# A minibinder for a CHC2 zinc finger protein

The target, a CHC2 zinc finger protein or one domain of it: MKADFELVKQKIRIEDIANYLLGEDVRGMYKFPQERTASIKIYSKTQSFFDYGRGTGGDAICLWAYIRQVDAWTALNEIKALYGFTDKPNKVNIRQKIRQQEQDRQAAKRAEEKRKEQWRNKVNSLKAELTIYENLLASEHIPPLSWVWCECKNQKQIVEYRLDWLCGICD

The starting minibinder: NSEALKKLAKFLLKLFNKIKDKKAYKKGVKLIKKYYEKEYGIDFKDYIVVIRKDKKTGTYGAYLYKKEN

Predicted complex (target, then binder):
Amino acid sequence: MKADFELVKQKIRIEDIANYLLGEDVRGMYKFPQERTASIKIYSKTQSFFDYGRGTGGDAICLWAYIRQVDAWTALNEIKALYGFTDKPNKVNIRQKIRQQEQDRQAAKRAEEKRKEQWRNKVNSLKAELTIYENLLASEHIPPLSWVWCECKNQKQIVEYRLDWLCGICD
Amino acid sequence: NSEALKKLAKFLLKLFNKIKDKKAYKKGVKLIKKYYEKEYGIDFKDYIVVIRKDKKTGTYGAYLYKKEN
């Protein structure tokens, strides 16, 4: 297991890992994914990196773990699969895992948008119900203090409480 | 009786035009029907309140129809 870390470090170049994960450098520095500013420097002599934006560094396996957001053991195994150091290459499985992570992220986004829409619809439905009771209470058709007038008052209070709760006013 | 029912139909049409939510509208209609049944003895089993769009004018009307026995 320790021998696998040393073996992989002997057989790979950190520049190749950086180019594979991050693409081409910008004036000798690499960008962390989705950042505007290139802040990752590669040191070929020592086979190390340093991210000046975040104050982190290490070897090629650490770079892989850092960019992929995985532990060092997972990074080692992903690198071994990419370079064919295992009995069977796992390139398809790695690409499948990355694709699944993106699908899960998009599904979480869609679920959040659906929850917001459901909340909005519920608030709008309660506002419409409140308007009904307000119009009934103001109408000449329902005498004050009649049983249905009292029911409208009670239902109005319930709807007002539910709206306050949904809008975060009730503690 | 006929005049009171006409006033109620106009009020229900006013509510229909105000309220975009059919579920909320139906709740209000149910309450006012129960009031008229209990207080005035009007049996809404004999009447249908219909909100119809006039295709010629594009406006909505409220109508009370007496059911056949």

The site comprises a target helix running through Ser125 to Leu136, a loop bearing Ser139, His141, Ile142 and Pro143, and a further helix carrying Trp147, Val148 and Glu151. The binder meets it with two helices and their connecting loop. Residues numbered above 100 are the target's; all others are the binder's.

Everything here is computational: structures and outcomes alike come from prediction, not experiment. Each variant is made from, and compared with, the current lead, the best design so far.

## Along the binder's two helices

The first change, p.Ala24Gly, removes a methyl group that rests on target Ala128 from the binder's second helix. The expectation is that it weakens binding. No reliable pose emerges; glycine probably costs both a snug contact and some helical stability.

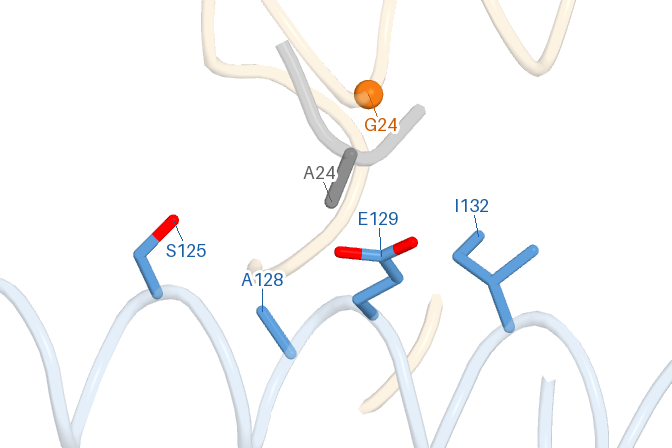
The p.Ala24Gly variant overlaid on the earlier pose near Ala128 and Glu129, with the old side chain gray, the new residue orange and target residues blue. In every panel, a dashed line is a polar contact in that particular model; the text goes by what most predictions agree on, which may be fewer bonds.

In the first helix, p.Phe11Tyr adds a hydroxyl to a ring lying against Leu136, Ser139 and His141. The predicted binding outlook is negative. The complex cannot be modelled with confidence, so a poor fit for the hydroxyl is only a conjecture.

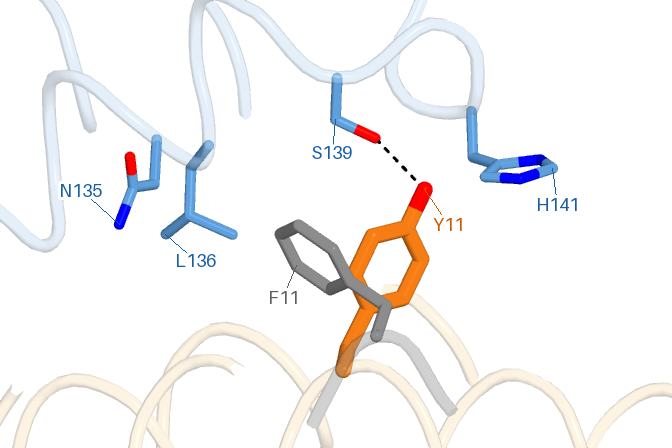
The p.Phe11Tyr change beside Leu136, Ser139 and His141.

The change p.Lys34Arg replaces a lysine leaning on Trp147. Its computed effect is to lower affinity. Although arginine keeps the charge and often stacks well on tryptophan, the pose is uncertain and offers no explanation.

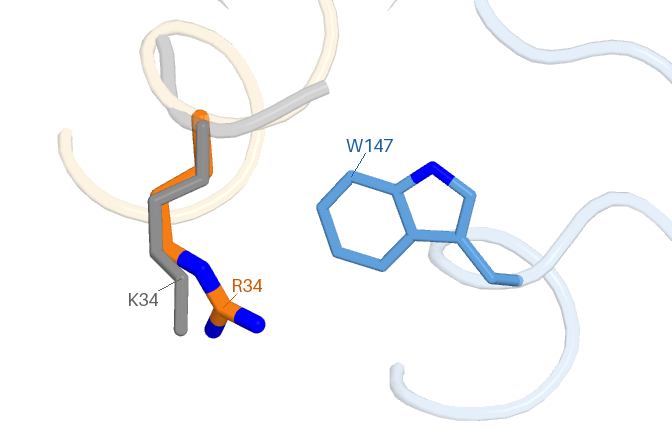
The p.Lys34Arg change beside Trp147.

One variant combines p.Phe11Asp, p.Ile32Leu and p.Lys34Arg. Beforehand, Phe11 touches Leu136, Ser139 and His141, Ile32 touches Leu136 and His141, and Lys34 touches Trp147. Together the changes are predicted to strengthen binding, and all three enter the current lead.

Asp11 hydrogen-bonds to His141, Leu32 grazes Leu136 and Ile142, and Arg34 lies on Trp147. Phe16 now meets Ile132 and Leu136, and Leu15 trades packing on Asn135 for a backbone hydrogen bond. The bonds from Lys18 to Asn135 and Tyr36 to His141 disappear. The interface seems to resettle, and no single change can take the credit.

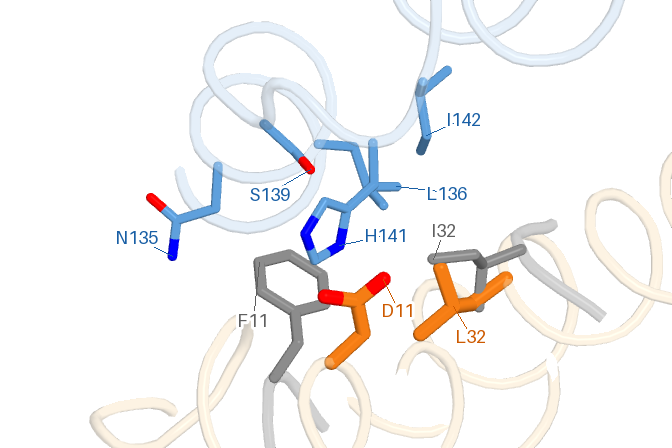
The p.Phe11Asp and p.Ile32Leu changes near Leu136, His141 and Ile142.

Next, p.Asp11Glu lengthens the acid bonded to His141. Stronger binding is expected, and this variant becomes the current lead. Glu11 itself only brushes His141, but Leu8, Leu12 and Leu15 gain packing on His141, Ile142 and Asn135, respectively. Asp21 leaves Ala128, and Leu31 leaves Leu136. Glutamate favors helices more than aspartate does and may help the first helix seat itself.

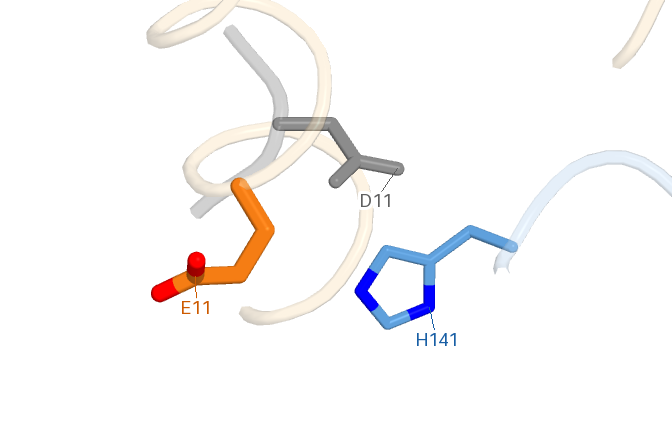
The p.Asp11Glu change beside His141.

## Around Ile132 and Leu136

The change p.Leu32Glu puts an acid in place of a leucine that just reaches Leu136. The modelled outlook for binding is strongly negative, with no dependable pose. A charge is probably costly in these nonpolar surroundings, however light the original contact.

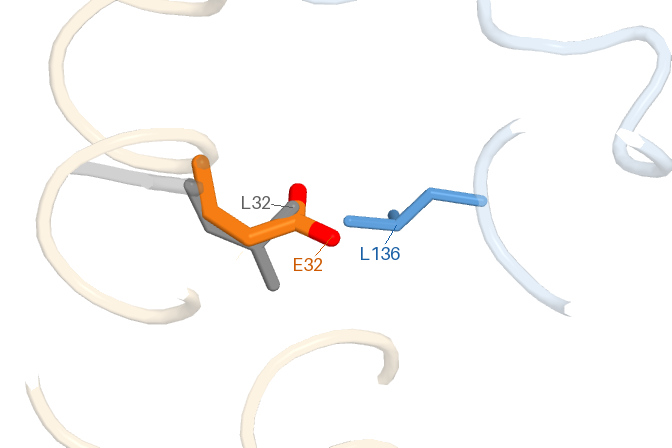
The p.Leu32Glu variant overlaid on the earlier pose near Leu136.

In the connecting loop, p.Ile19Arg replaces a side chain nestled against Ala128, Thr131 and Ile132. Predicted affinity falls sharply. The binder's placement becomes uncertain, plausibly because a long, charged residue cannot cover this largely nonpolar patch as isoleucine does.

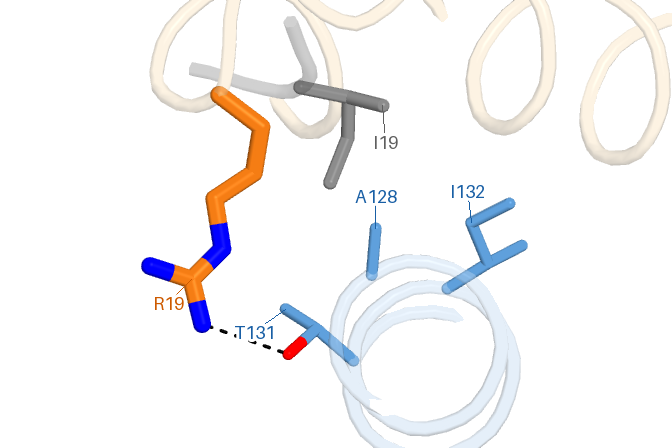
The p.Ile19Arg variant overlaid on the earlier pose near Ala128, Thr131 and Ile132.

The change p.Tyr25Leu concerns a second-helix residue with no consistent target contact. It is computed to strengthen binding and joins the current lead. Leu25 only skims Ile132. Elsewhere, Glu11 bonds to Ser139 and settles on His141, and Leu15 shifts from Leu136 to Ser139, while Leu8 and Leu12 lose their contacts. The benefit may be indirect, through the way the binder's helices fit together.

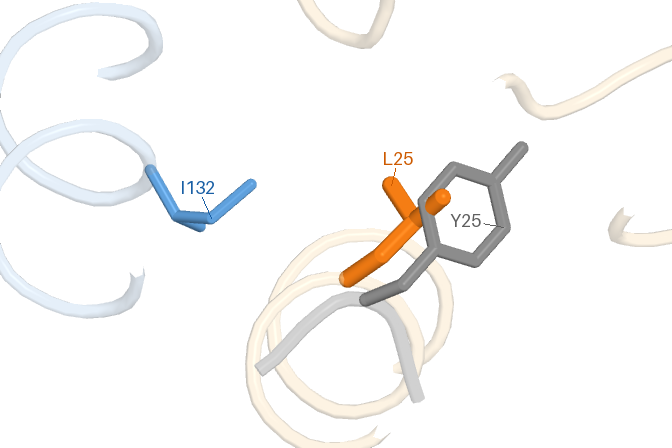
The p.Tyr25Leu change near Ile132.

Another variant joins p.Lys7Arg, p.Phe16Glu and p.Leu31Lys. Lys7 rests on His141, Phe16 on Ile132 and Leu136, and Leu31 on Tyr133 and Leu136. Much weaker binding is expected, and no trustworthy pose results. Charging two hydrophobic contacts is the likeliest cause, though the three effects cannot be separated.

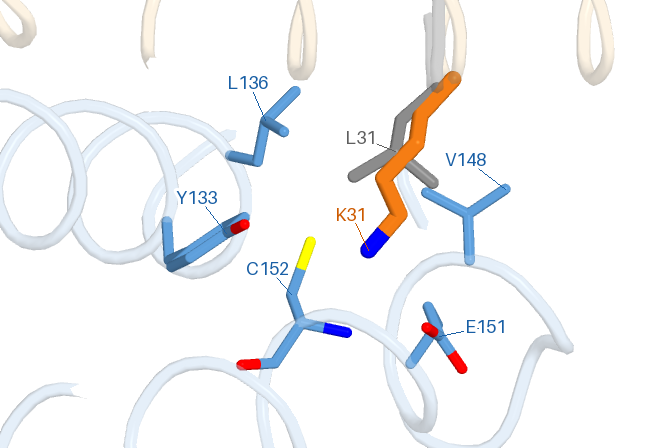
The p.Leu31Lys change, with its variant overlaid on the earlier pose near Tyr133, Leu136 and Val148.

With p.Leu32Phe, a ring replaces the leucine that lightly touches Leu136 and Ile142. The computed binding outlook is markedly worse. Phe32 does press on Leu136, and Glu11 gains a hydrogen bond to His141, but Leu31 loses Leu136. The ring may crowd its neighbor. Taken with the glutamate result, this suggests that position 32 needs both nonpolar character and moderate size.

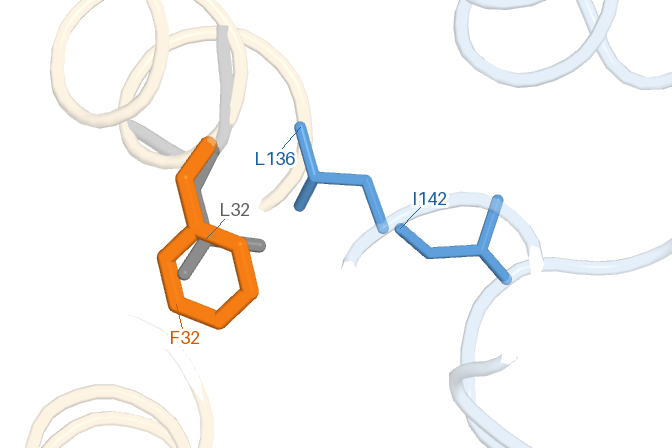
The p.Leu32Phe change beside Leu136 and Ile142.

## The face bearing Glu129 and Asn135

The change p.Lys27Arg alters a lysine that lies along Glu129 and forms a salt bridge with it. Predicted affinity stays about the same, and the current lead keeps lysine. Arg27 bridges both Glu129 and Glu151 and hydrogen-bonds to Tyr133, while Leu32 closes on Leu136. The extra polar links may merely repay the cost of shedding water and ordering the side chain.

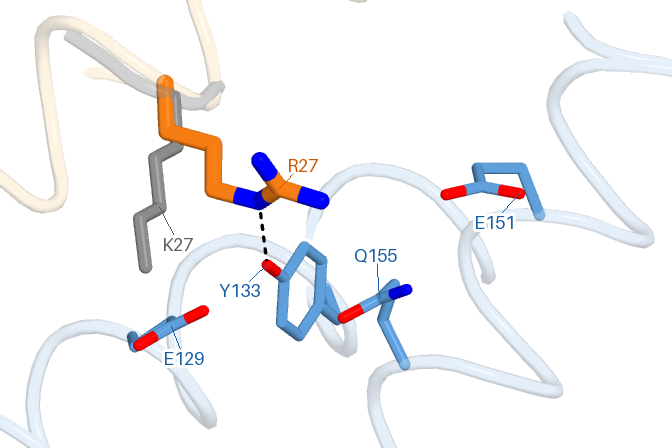
The p.Lys27Arg change among Glu129, Tyr133 and Glu151.

The changes p.Leu25Tyr, p.Lys45Ser and p.Lys53Tyr come together. Leu25 skims Ile132, and neither lysine has a lasting target contact. The combination is predicted to weaken binding greatly. None of the new residues holds the target; Ile19 gains Thr131, and Glu11 loses its bond to Ser139. That bond arrived with Leu25, which points toward the reversal at position 25, but the other two changes may contribute.

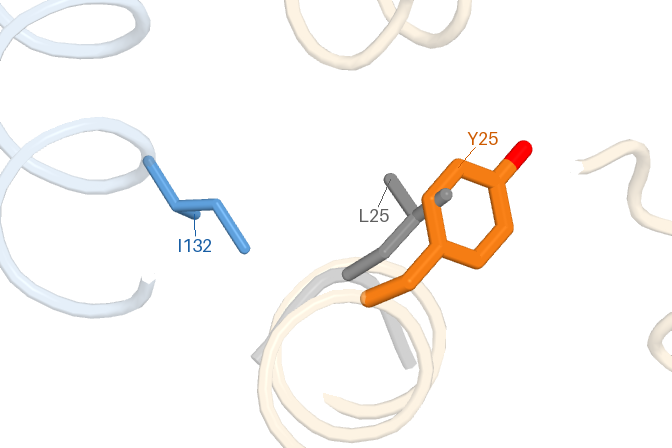
The p.Leu25Tyr change near Ile132.

The change p.Leu15Thr shortens a side chain that covers Asn135 and Ser139, at a position whose backbone bonds to Asn135. Binding is expected to be far weaker. Thr15 keeps that bond and touches Asn135 and Leu136, but misses Ser139, and Leu31 loses Leu136. Threonine's shorter reach and poorer helix-forming tendency could both matter.

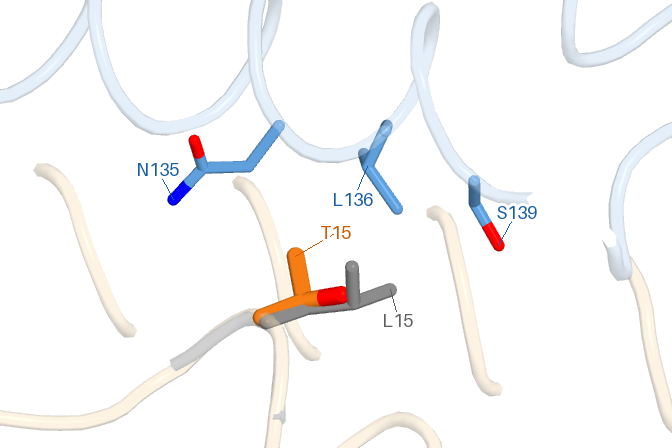
The p.Leu15Thr change beside Asn135, Leu136 and Ser139.

With p.Ala24Glu, an acid replaces the methyl tucked against Ala128 and Glu129. The predicted outlook for binding is heavily unfavorable. Glu24 retains both contacts and bonds to Ser125, but brings its negative charge close to Glu129. Lys27 loses its packing on Glu129, Leu31 leaves Tyr133 and Leu15 leaves Ser139, although Leu32 gains Leu136. Repulsion and bulk probably outweigh the new bond. With glycine also disfavored, alanine appears well sized for this spot.

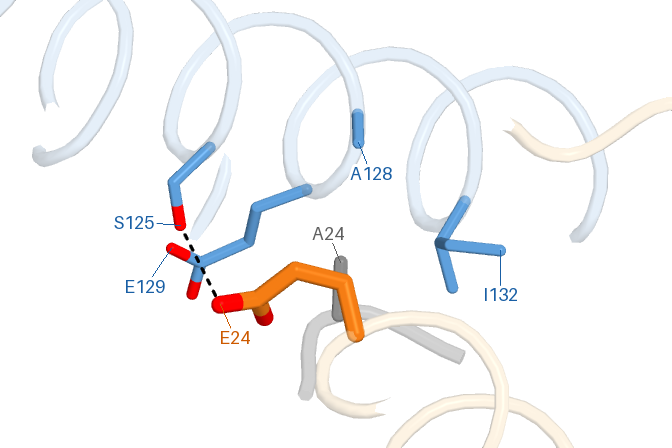
The p.Ala24Glu change among Ser125, Ala128 and Glu129.

## The His141 loop

The change p.Lys7Leu replaces a first-helix lysine that lies against His141. Its modelled effect is to raise affinity, and it is carried into the current lead. Leu7 touches the same histidine, so the contacts alone do not explain the gain. Leucine may offer the ring a better nonpolar surface without a nearby positive charge.

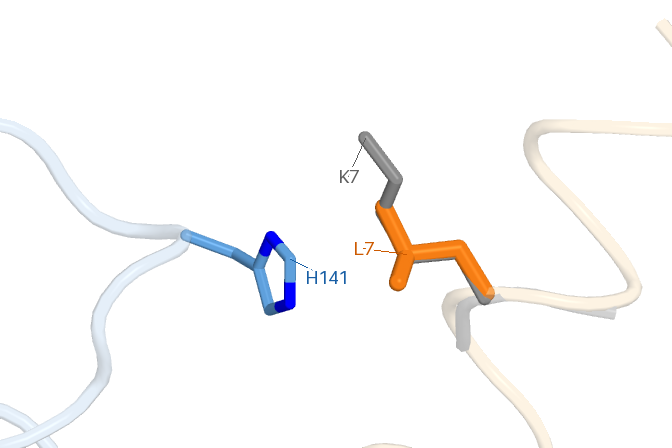
The p.Lys7Leu change beside His141.

The change p.Glu11Asp shortens the acid that bonds to Ser139 and rests on His141. It is predicted to weaken binding. Asp11 still lies on His141 but now directs its hydrogen bond there instead of to Ser139. Glutamate thus outranks aspartate in two backgrounds, possibly through both reach and helical preference.

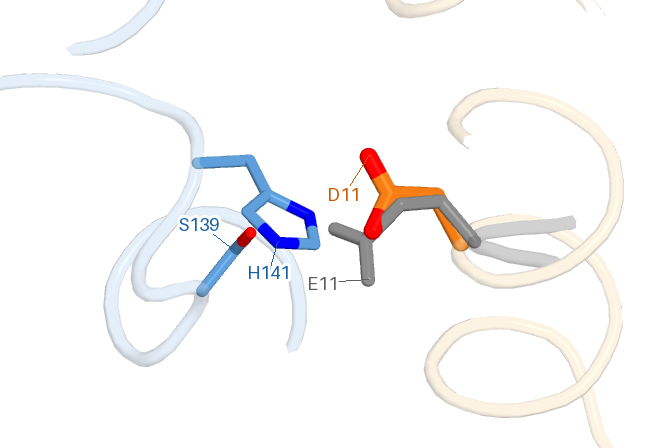
The p.Glu11Asp change beside Ser139 and His141.

In the second helix, p.Tyr35Ser removes a ring that spans Ile142, Pro143 and Val148, at a residue hydrogen-bonded to the His141 backbone. Binding is expected to weaken severely. Ser35 touches Trp147 and Val148, and Glu39 bonds to the Trp147 backbone, but the hold on Ile142, Pro143 and the His141 backbone is gone. Glu11 also loses its packing on His141, and Leu15 leaves Ser139. Serine is probably too small to anchor this loop.

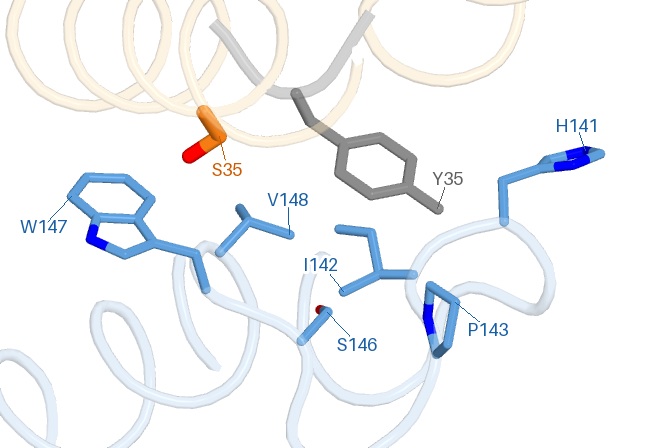
The p.Tyr35Ser change near His141, Ile142, Pro143, Trp147 and Val148.

## What the site asks of a binder

The best design overall carries p.Lys7Leu, p.Phe11Glu, p.Tyr25Leu, p.Ile32Leu and p.Lys34Arg. Its interface is modelled with confidence, and it is predicted to bind far better than the starting design.

Its sequence: NSEALKLLAKELLKLFNKIKDKKALKKGVKLLKRYYEKEYGIDFKDYIVVIRKDKKTGTYGAYLYKKEN

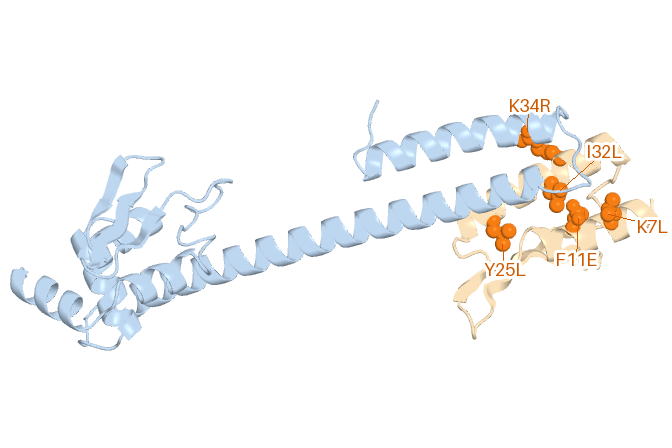
The final complex, with the target pale blue, the binder pale orange and side chains that differ from the start as orange spheres.

The predictions favor nonpolar cover for the target's first helix: Phe16 and Ile19 on Ile132, Leu31 on Tyr133 and Leu136, and Leu15 along Asn135 and Ser139. At the target's loop they favor leucine at binder position 7, glutamate at 11 and tyrosine at 35. Near Glu129 they favor alanine at 24, and lysine or arginine serves at 27. Leucine suits 25 and 32 despite little direct contact. Arg34 rests on Trp147, but has no demonstrated benefit of its own.

The predictions disfavor charges at the hydrophobic positions, a ring at 32, glycine or glutamate at 24, and small polar replacements at 15 and 35. Added hydrogen bonds or salt bridges do not by themselves improve predicted binding, especially when neighboring residues lose their packing.